Client: This site is crowded with lysines and arginines, whose charged tips need partners and whose long, greasy stems need cover. How does an antibody supply both? The target is a phage integrase SAM-like domain-containing protein from Prevotella.

Target sequence: MSTTFKAVVYAHHKKADGTYNVKIRVTHNRQRRHIATNIFVTKEELTRGLKIKSAKVNDLLKKEITKYQEITATIPTAKASCMGVAEVVEYISNYERTHSVFNLDFIEFSRQITDEYIKAGRVGTAKSYECTIKALVRWLKREHLYINEIMVQFLTDFYLWINFYLCGIKHN

Starting antibody Fv: VH: QITLKESGPTLVKPTQTLTLTCTFSGFSLTTEGVGISWIRQPPGKALEWLALIYYNDGKYNNPSLKSRLTVTKDTSKNQVVLTMTNMDPVDTATYYCARLHPDNLLDYWGQGTLVTVSS VL: DIQMTQSPSSLSTSVGDRVTITCRASQGVDNELAWYQQKPGKAPKLLIYEAKFLQYGVASRFSGSGSGTDFTFTISSLQPEDVATYFCQQDDVLPWTFGQGTKLEIK

Here is the predicted structure of the unmutated complex.
């Protein structure tokens, strides 16, 4: 059976300031669990029956639900049939975390690590890292490299280039 | 193992105030998302949802009964109390309390208590 | 308030027969529909939630389908212990509301 998602407001979502936190209910394999959102609605944005009236808020929730549906669709059907709802929610959380953190600038981060080694007195190690970073920047012709660009083929291409570069520059 | 039991008067005169107590075991109102709901069923008629109260005192009363309903809880005693003012013969019904599971389902119900309103 | 209309109001049929009960909401309730079984003198028992999911401990001969305004409850092969009144309930919009019920009997 498929996984379903629904934005819900329950009476116990009410906060001290009178606003309600919107949660997304996940139903999977006859189990339910809620994902907290950063969305809060006022009483004026709710019907008497605790349904969200605001078109703007509903559009935001639709986009969030669509995202969760797309992420859940990446789970192979045979695996999904064996998962509990907690595993589905964790899969979504890990997926977002993994794709969110793939924006890390590897060159910037590597320079920070190299600087820490220099400060710690590990000059030889730091110099080796500096040489590698300089070679990588020279090959890339740019000062930024995000971690999601670093695939097996990327490493292979760099390794081949550095061998040719070293052969062409050094007296062999 | 989860049980709920309604207690209170079985006969009430018109205009009097009804007070019913739901005593439950096998779960606690300290659990996030858990609540108690009150439902009634007049003889031969459909169930009518009355009110709910959650672990954090979140409440909602059926608007059709307006301010006649008050629901309170005593978490330490595992009790929820329904108070209904200005009783009328049309309020004659079996009154149930039921657990609201953290996923907001009415999954366990009490046996119910018949309350008759007549002079 | 959302009105829930069940059909039929009563039904008499034989053991082993397929039983179908319908529920119609006065406005859309997405998939937010539950089915209950109530035996005489007993409290209602939740059978199905979110239109189609069986509650734990409920026999597989019970099933539900539908969305929006039109919902169907089915017993694939009626058993003697299934004699009861069956109710639908919407839980999309407060106040939650119930159908009038369908009384099921065996011939």
């Amino acid at each position: 059976m498929s996984t379903t998602f629904k934005a819900v407001v329950y009476a116990h979502h009410k906060k001290a300031d009178g606003t309600y936190n919107v949660k997304i209910r996940v139903t999977h394999n006859r189990q339910r669990r809620h994902i907290a959102t950063n969305i809060f609605v006022t009483k004026e944005e709710l019907t008497r029956g605790l349904k969200i009236k605001s078109a703007k808020v509903n559009d935001l929730l639709k986009k969030e639900i669509t995202k969760y549906q797309e992420i859940t669709a990446t789970i192979p059907t045979a695996k999904a049939s064996c998962m509990g709802v907690a595993e589905v929610v964790e899969y979504i959380s890990n997926y977002e975390r993994t794709h969110s953190v793939f924006n890390l600038d590897f060159i910037e981060f590597s320079r920070q690590i190299t600087d820490e080694y220099i400060k710690a007195g590990r000059v030889g190690t730091a110099k080796s890292y500096e040489c590698t970073i300089k070679a990588l920047v020279r090959w890339l012709k740019r000062e930024h490299l995000y971690i999601n660009e670093i695939m097996v083929q990327f490493l292979t291409d760099f390794y081949l280039w550095i061998n040719f570069y070293l052969c062409g520059i050094k007296h062999n | 193992q989860i049980t709920l039991k309604e207690s209170g008067p079985t006969l009430v005169k018109p205009t009097q105030t009804l007070t019913l107590t739901c005593t439950f075991s096998g779960f606690s109102l300290t659990t996030e998302g858990v609540g108690i709901s009150w439902i009634r069923q007049p003889p031969g008629k459909a169930l009518e949802w009355l009110a709910l109260i959650y672990y954090n005192d979140g409440k909602y009363n059926n608007p059709s009964l307006k301010s006649r309903l008050t629901v309170t809880k005593d978490t330490s005693k595992n009790q929820v109390v329904l108070t209904m003012t200005n009783m009328d013969p049309v309020d004659t019904a079996t009154y149930y309390c039921a657990r609201l599971h953290p996923d907001n389902l009415l999954d366990y119900w009490g046996q119910g208590t018949l309350v008759t309103v007549s002079s | 308030d959302i009105q829930m209309t069940q059909s039929p109001s009563s039904l008499s049929t034989s053991v082993g027969d397929r039983v179908t009960i319908t529920c119609r909401a006065s406005q859309g309730v997405d998939n937010e529909l539950a089915w209950y079984q109530q035996k005489p003198g007993k409290a209602p028992k939740l059978l199905i939630y979110e239109a189609k999911f069986l509650q734990y401990g409920v026999a597989s001969r019970f099933s539900g389908s539908g969305s929006g305004t039109d919902f169907t409850f089915t017993i694939s092969s009626l058993q003697p212990e299934d004699v009861a009144t069956y109710f639908c309930q919407q839980d999309d919009v407060l106040p939650w509301t119930f159908g009038q019920g369908t009384k099921l009997e065996i011939k």

Consultant: Every structure and outcome here is a computer prediction, not a measurement. H: and L: mark the binder's heavy and light chains, target residues have no prefix, and numbering is sequential along each chain.

Client: With the starting design as the reference, what does H:D103G+L:F53I do?

Consultant: It comes out ahead in the prediction and becomes the reference. In CDR-H3, glycine gives up aspartate's packing against R32 but keeps the backbone hydrogen bond, which needs no side chain. In CDR-L2, isoleucine still rests on R30 but loses phenylalanine's contact with T27, while L:Y49 stops packing against R30. These losses don't explain the gain, and neither edit can be credited alone.

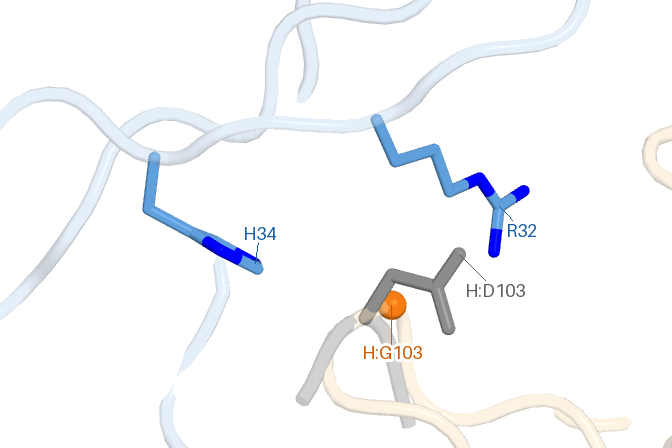
H:D103G beside R32 and H34, with the old side chain gray, the new one orange and target residues blue. Here and below, any dashes link polar atoms that lie close in one sampled model; some don't hold up in repeat predictions, and the text doesn't count them.

Client: What about H:N56H+L:I53E?

Consultant: This mutant is expected to be a much weaker binder. In the reference, the CDR-H2 asparagine lies against H12 and hydrogen-bonds to its backbone, while L:I53 covers R30. The mutant cannot be placed reliably, so either edit could be responsible.

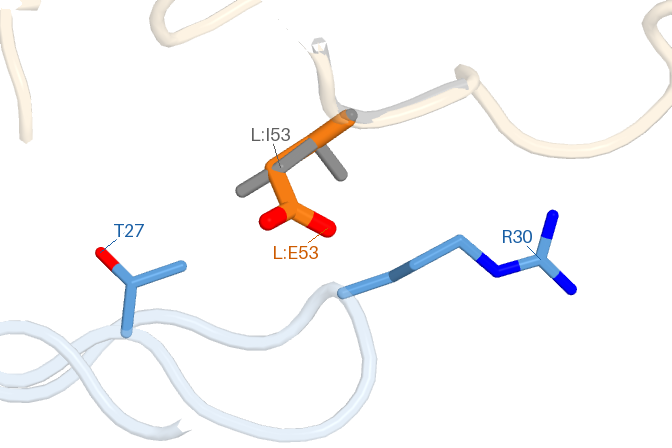
L:I53E laid onto the reference pose, near T27 and R30.

Client: And H:Y60V?

Consultant: It falls behind in the prediction. This CDR-H2 tyrosine hydrogen-bonds to the backbone of R48, in a target loop. Valine only grazes A11, and probably suffers from having neither the reach nor the hydroxyl.

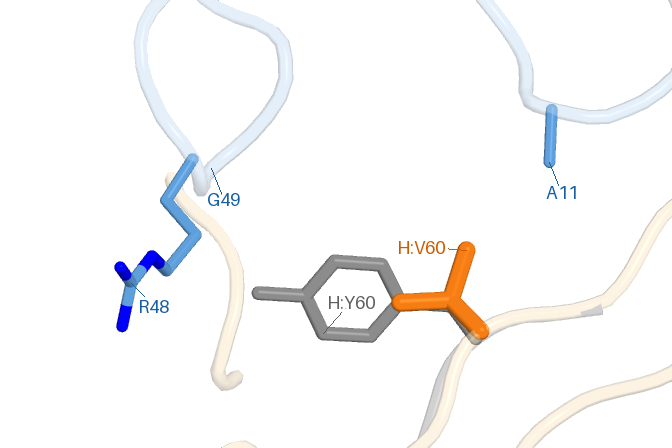
H:Y60V with A11, R48 and G49.

Client: How does L:I53Y+L:Q55Y fare?

Consultant: Much weaker binding is expected. In the reference, both CDR-L2 residues meet R30, the glutamine only faintly. Two aromatic rings might crowd that loop, but no dependable pose emerges, and the similar phenylalanine fits at L:53 in the starting design.

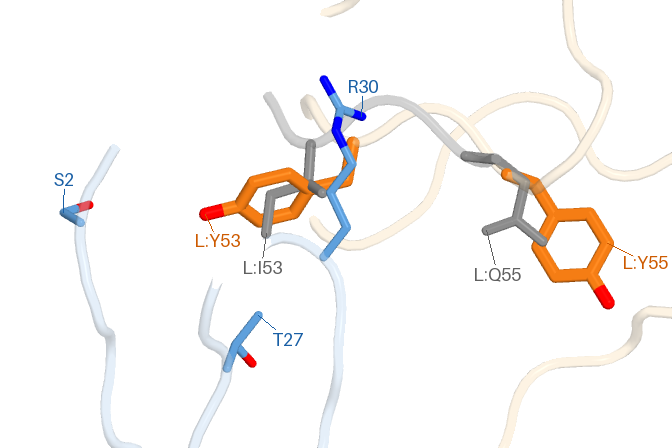
L:I53Y+L:Q55Y with S2, T27 and R30.

Client: What happens with L:E50D?

Consultant: The prediction puts it far behind. This CDR-L2 glutamate sits over the target's strands, forming salt bridges with R25 and R32, hydrogen-bonding to T4 and T27, and leaning on T27. Aspartate keeps the charge but is one methylene shorter, and the binder's placement becomes uncertain. The network apparently depends on reach, so charge alone is insufficient.

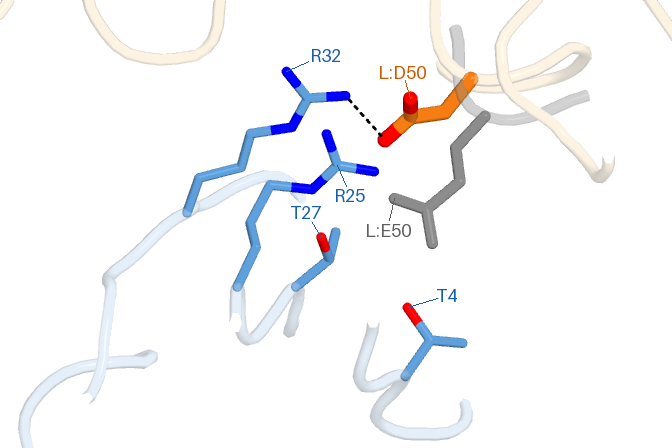
L:E50D among T4, R25, T27 and R32.

Client: And L:E32W+L:L94N?

Consultant: It is expected to be a far weaker binder. In the reference, L:E32 of CDR-L1 pairs with R25 and lies along K6. L:L94 of CDR-L3 nestles against G49 and L50, with a backbone-to-backbone hydrogen bond to G49. Tryptophan removes a complementary charge and asparagine removes nonpolar surface, but the mutant has no trustworthy pose and their effects can't be separated.

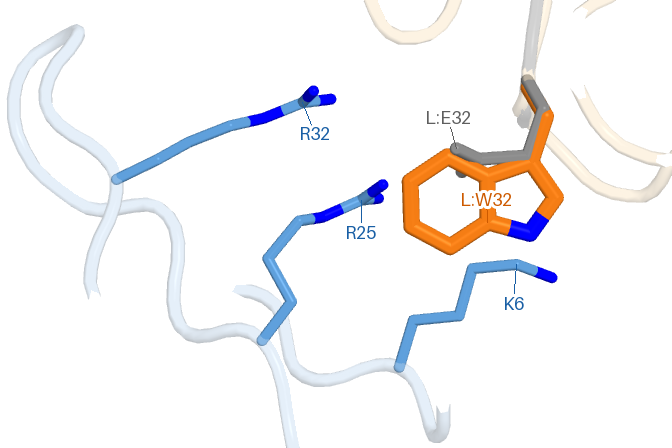
L:E32W laid onto the reference pose, beside K6, R25 and R32.

Client: What about L:E32D?

Consultant: It comes out about level in the prediction, so the reference keeps glutamate. Aspartate preserves the R25 salt bridge and K6 packing, and adds a salt bridge to K6. Unlike L:50, this position seems content with either acid.

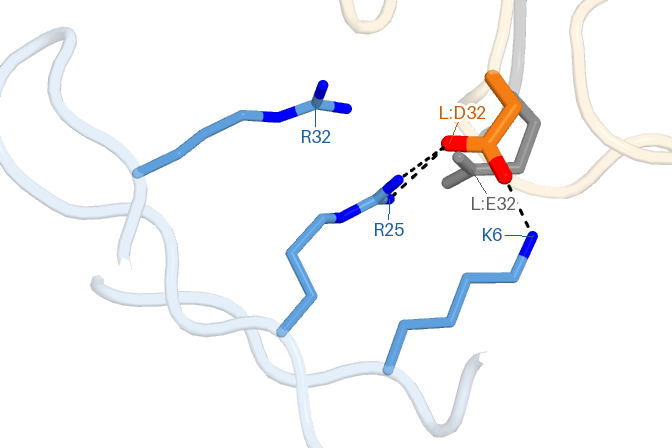
L:E32D with K6, R25 and R32.

Client: What does L:V93D do?

Consultant: This mutant is expected to be a stronger binder and is the new reference. Like valine, the CDR-L3 aspartate lies against K51, but it also hydrogen-bonds to T47. Nearby, H:Y60 gains packing with R48 and G49, while L:L94 loses its contact with L50. An acidic hydrogen-bond acceptor plausibly suits this basic loop, even without a new salt bridge.

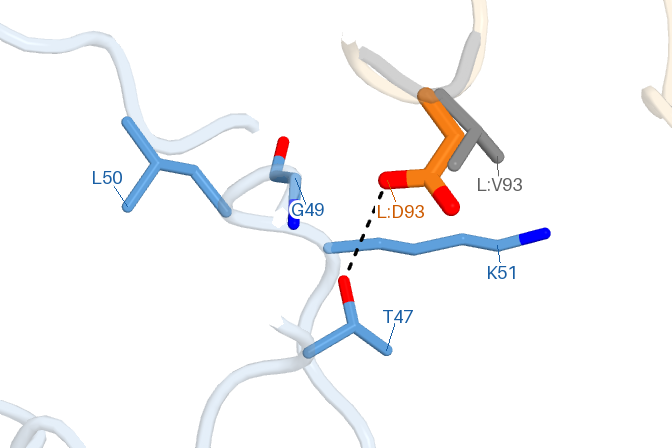
L:V93D beside T47, G49, L50 and K51.

Client: How about H:T31K+H:G58V?

Consultant: It lands far behind in the prediction. Neither residue at H:31, in CDR-H1, makes lasting contact with the target. In CDR-H2, glycine skims A11 and H12, whereas valine presses on A11. L:E32 gains a salt bridge to K6, but H:Y60 loses its contact with G49. Valine may strain the loop, or lysine may be unwelcome near a positive surface.

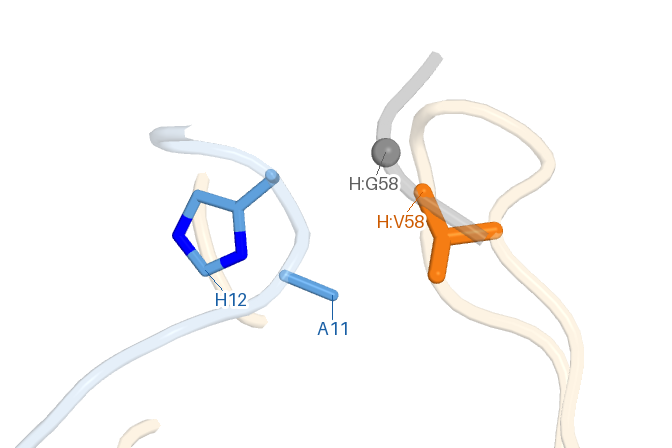
H:G58V next to A11 and H12.

Client: And H:H101N?

Consultant: The prediction places it ahead, and it carries forward as the reference. Neither histidine nor asparagine at this CDR-H3 position engages the target steadily, so the contacts don't explain the gain.

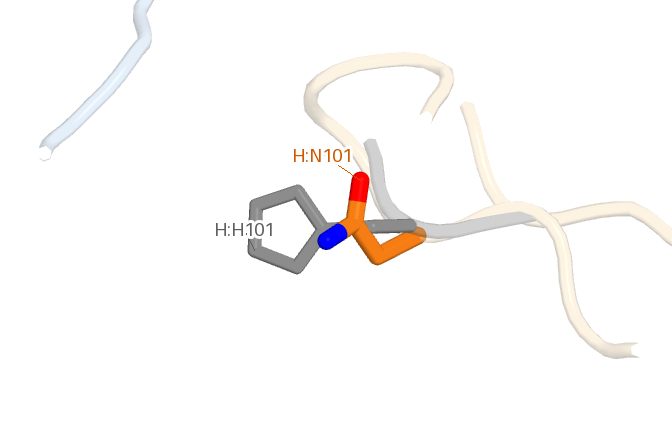
H:H101N, with no target residue close enough to draw.

Client: What happens with H:Y54W+H:N104W?

Consultant: The expectation is a much weaker binder. In the reference, H:Y54 of CDR-H2 fits against Y10, A11 and H12, and H:N104 of CDR-H3 also meets Y10. Two tryptophans may overfill that shared space, though the mutant has no reliable pose to confirm it.

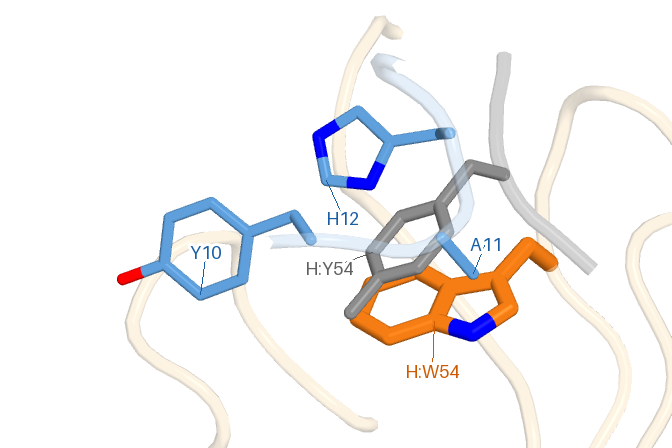
H:Y54W with Y10, A11 and H12.

Client: And L:L54Q?

Consultant: Predicted binding is essentially unchanged, and the reference stays. The CDR-L2 leucine hydrogen-bonds to R30 through its backbone, while glutamine only brushes R30. That bond seems to contribute little.

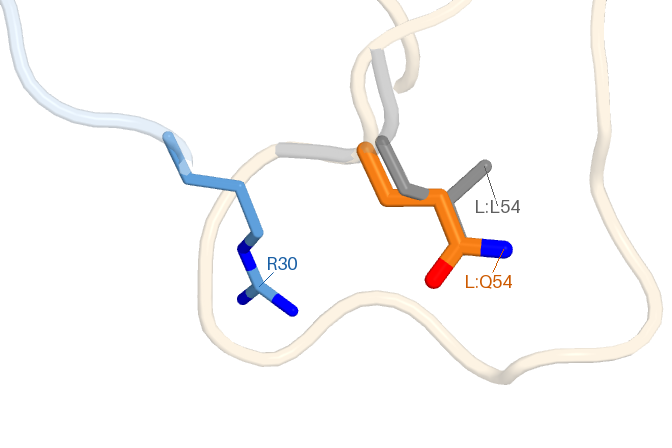
L:L54Q beside R30.

Client: How does H:G58N fare?

Consultant: It comes out behind in the prediction. Where glycine makes only glancing contact, asparagine settles against A11 and H12 and hydrogen-bonds to the A11 backbone. However, H:Y54 loses its packing with Y10. As in the valine-containing mutant, a side chain here accompanies a lost tyrosine contact, suggesting that glycine lets its neighbours sit well.

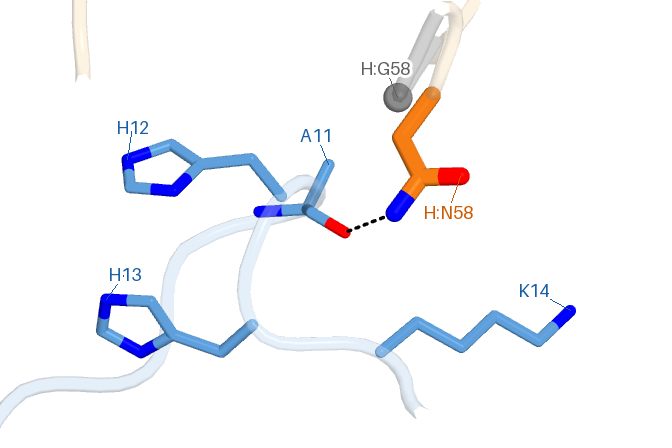
H:G58N with A11, H12, H13 and K14.

Client: What about H:Y60R+L:E32R?

Consultant: This mutant trails far behind in the prediction. The reference tyrosine bonds to the R48 backbone and covers R48, G49 and L50, while the glutamate pairs with R25. The mutant adopts a different pose: H:R60 hydrogen-bonds to the backbones of T72, A73 and I75, and L:R32 sits near the like-charged K62. Repulsion from the basic site is a plausible cause, though neither edit is isolated.

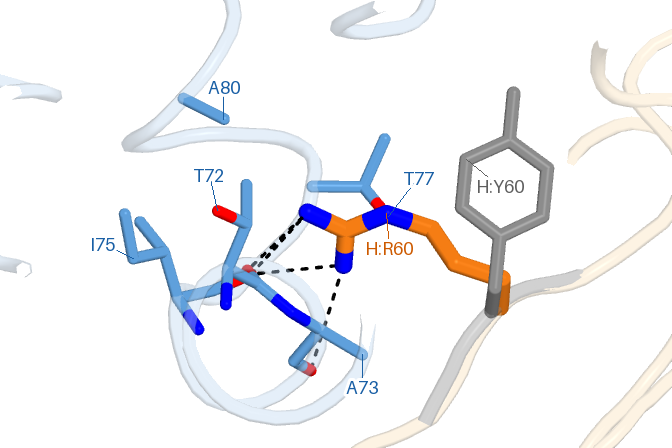
H:Y60R, with the old binder laid onto the new pose, near T72, A73, I75, T77 and A80.

Client: Which design is best overall?

Consultant: The one carrying H:H101N+H:D103G+L:F53I+L:V93D. It is expected to be a far stronger binder than the start, and its interface is modelled with confidence.

Final sequence: VH: QITLKESGPTLVKPTQTLTLTCTFSGFSLTTEGVGISWIRQPPGKALEWLALIYYNDGKYNNPSLKSRLTVTKDTSKNQVVLTMTNMDPVDTATYYCARLNPGNLLDYWGQGTLVTVSS VL: DIQMTQSPSSLSTSVGDRVTITCRASQGVDNELAWYQQKPGKAPKLLIYEAKILQYGVASRFSGSGSGTDFTFTISSLQPEDVATYFCQQDDDLPWTFGQGTKLEIK

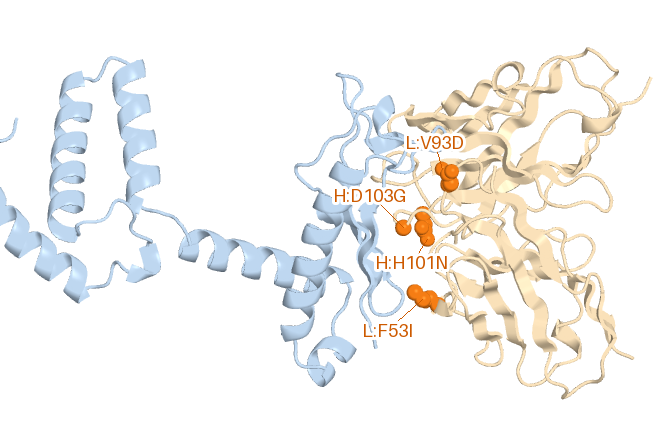
The final complex, with the target pale blue, the binder pale orange and side chains that differ from the start as orange spheres.

Client: So what does this target want from a binder?

Consultant: The predictions favor light-chain acids matched to the target's bases: glutamate specifically at L:50 for R25 and R32, and either acid at L:32. Aspartate at L:93 reaches T47, while the unvaried L:D1 pairs with R48, L:D30 with K6, and L:D92 with K6 and K51.

Around those charges, they favor keeping H:Y60 and L:L94 on the R48 to L50 loop, H:Y54, H:N56 and H:N104 around Y10 to H12, and glycine at H:58. Isoleucine at L:53 and glycine at H:103 are supported as a pair, and asparagine at H:101 helps without steady contact.

They discourage shortening L:E50 or H:Y60 and adding a side chain at H:58. On the evidence of paired edits, extra positive charge and bulkier aromatics at the interface are also best avoided.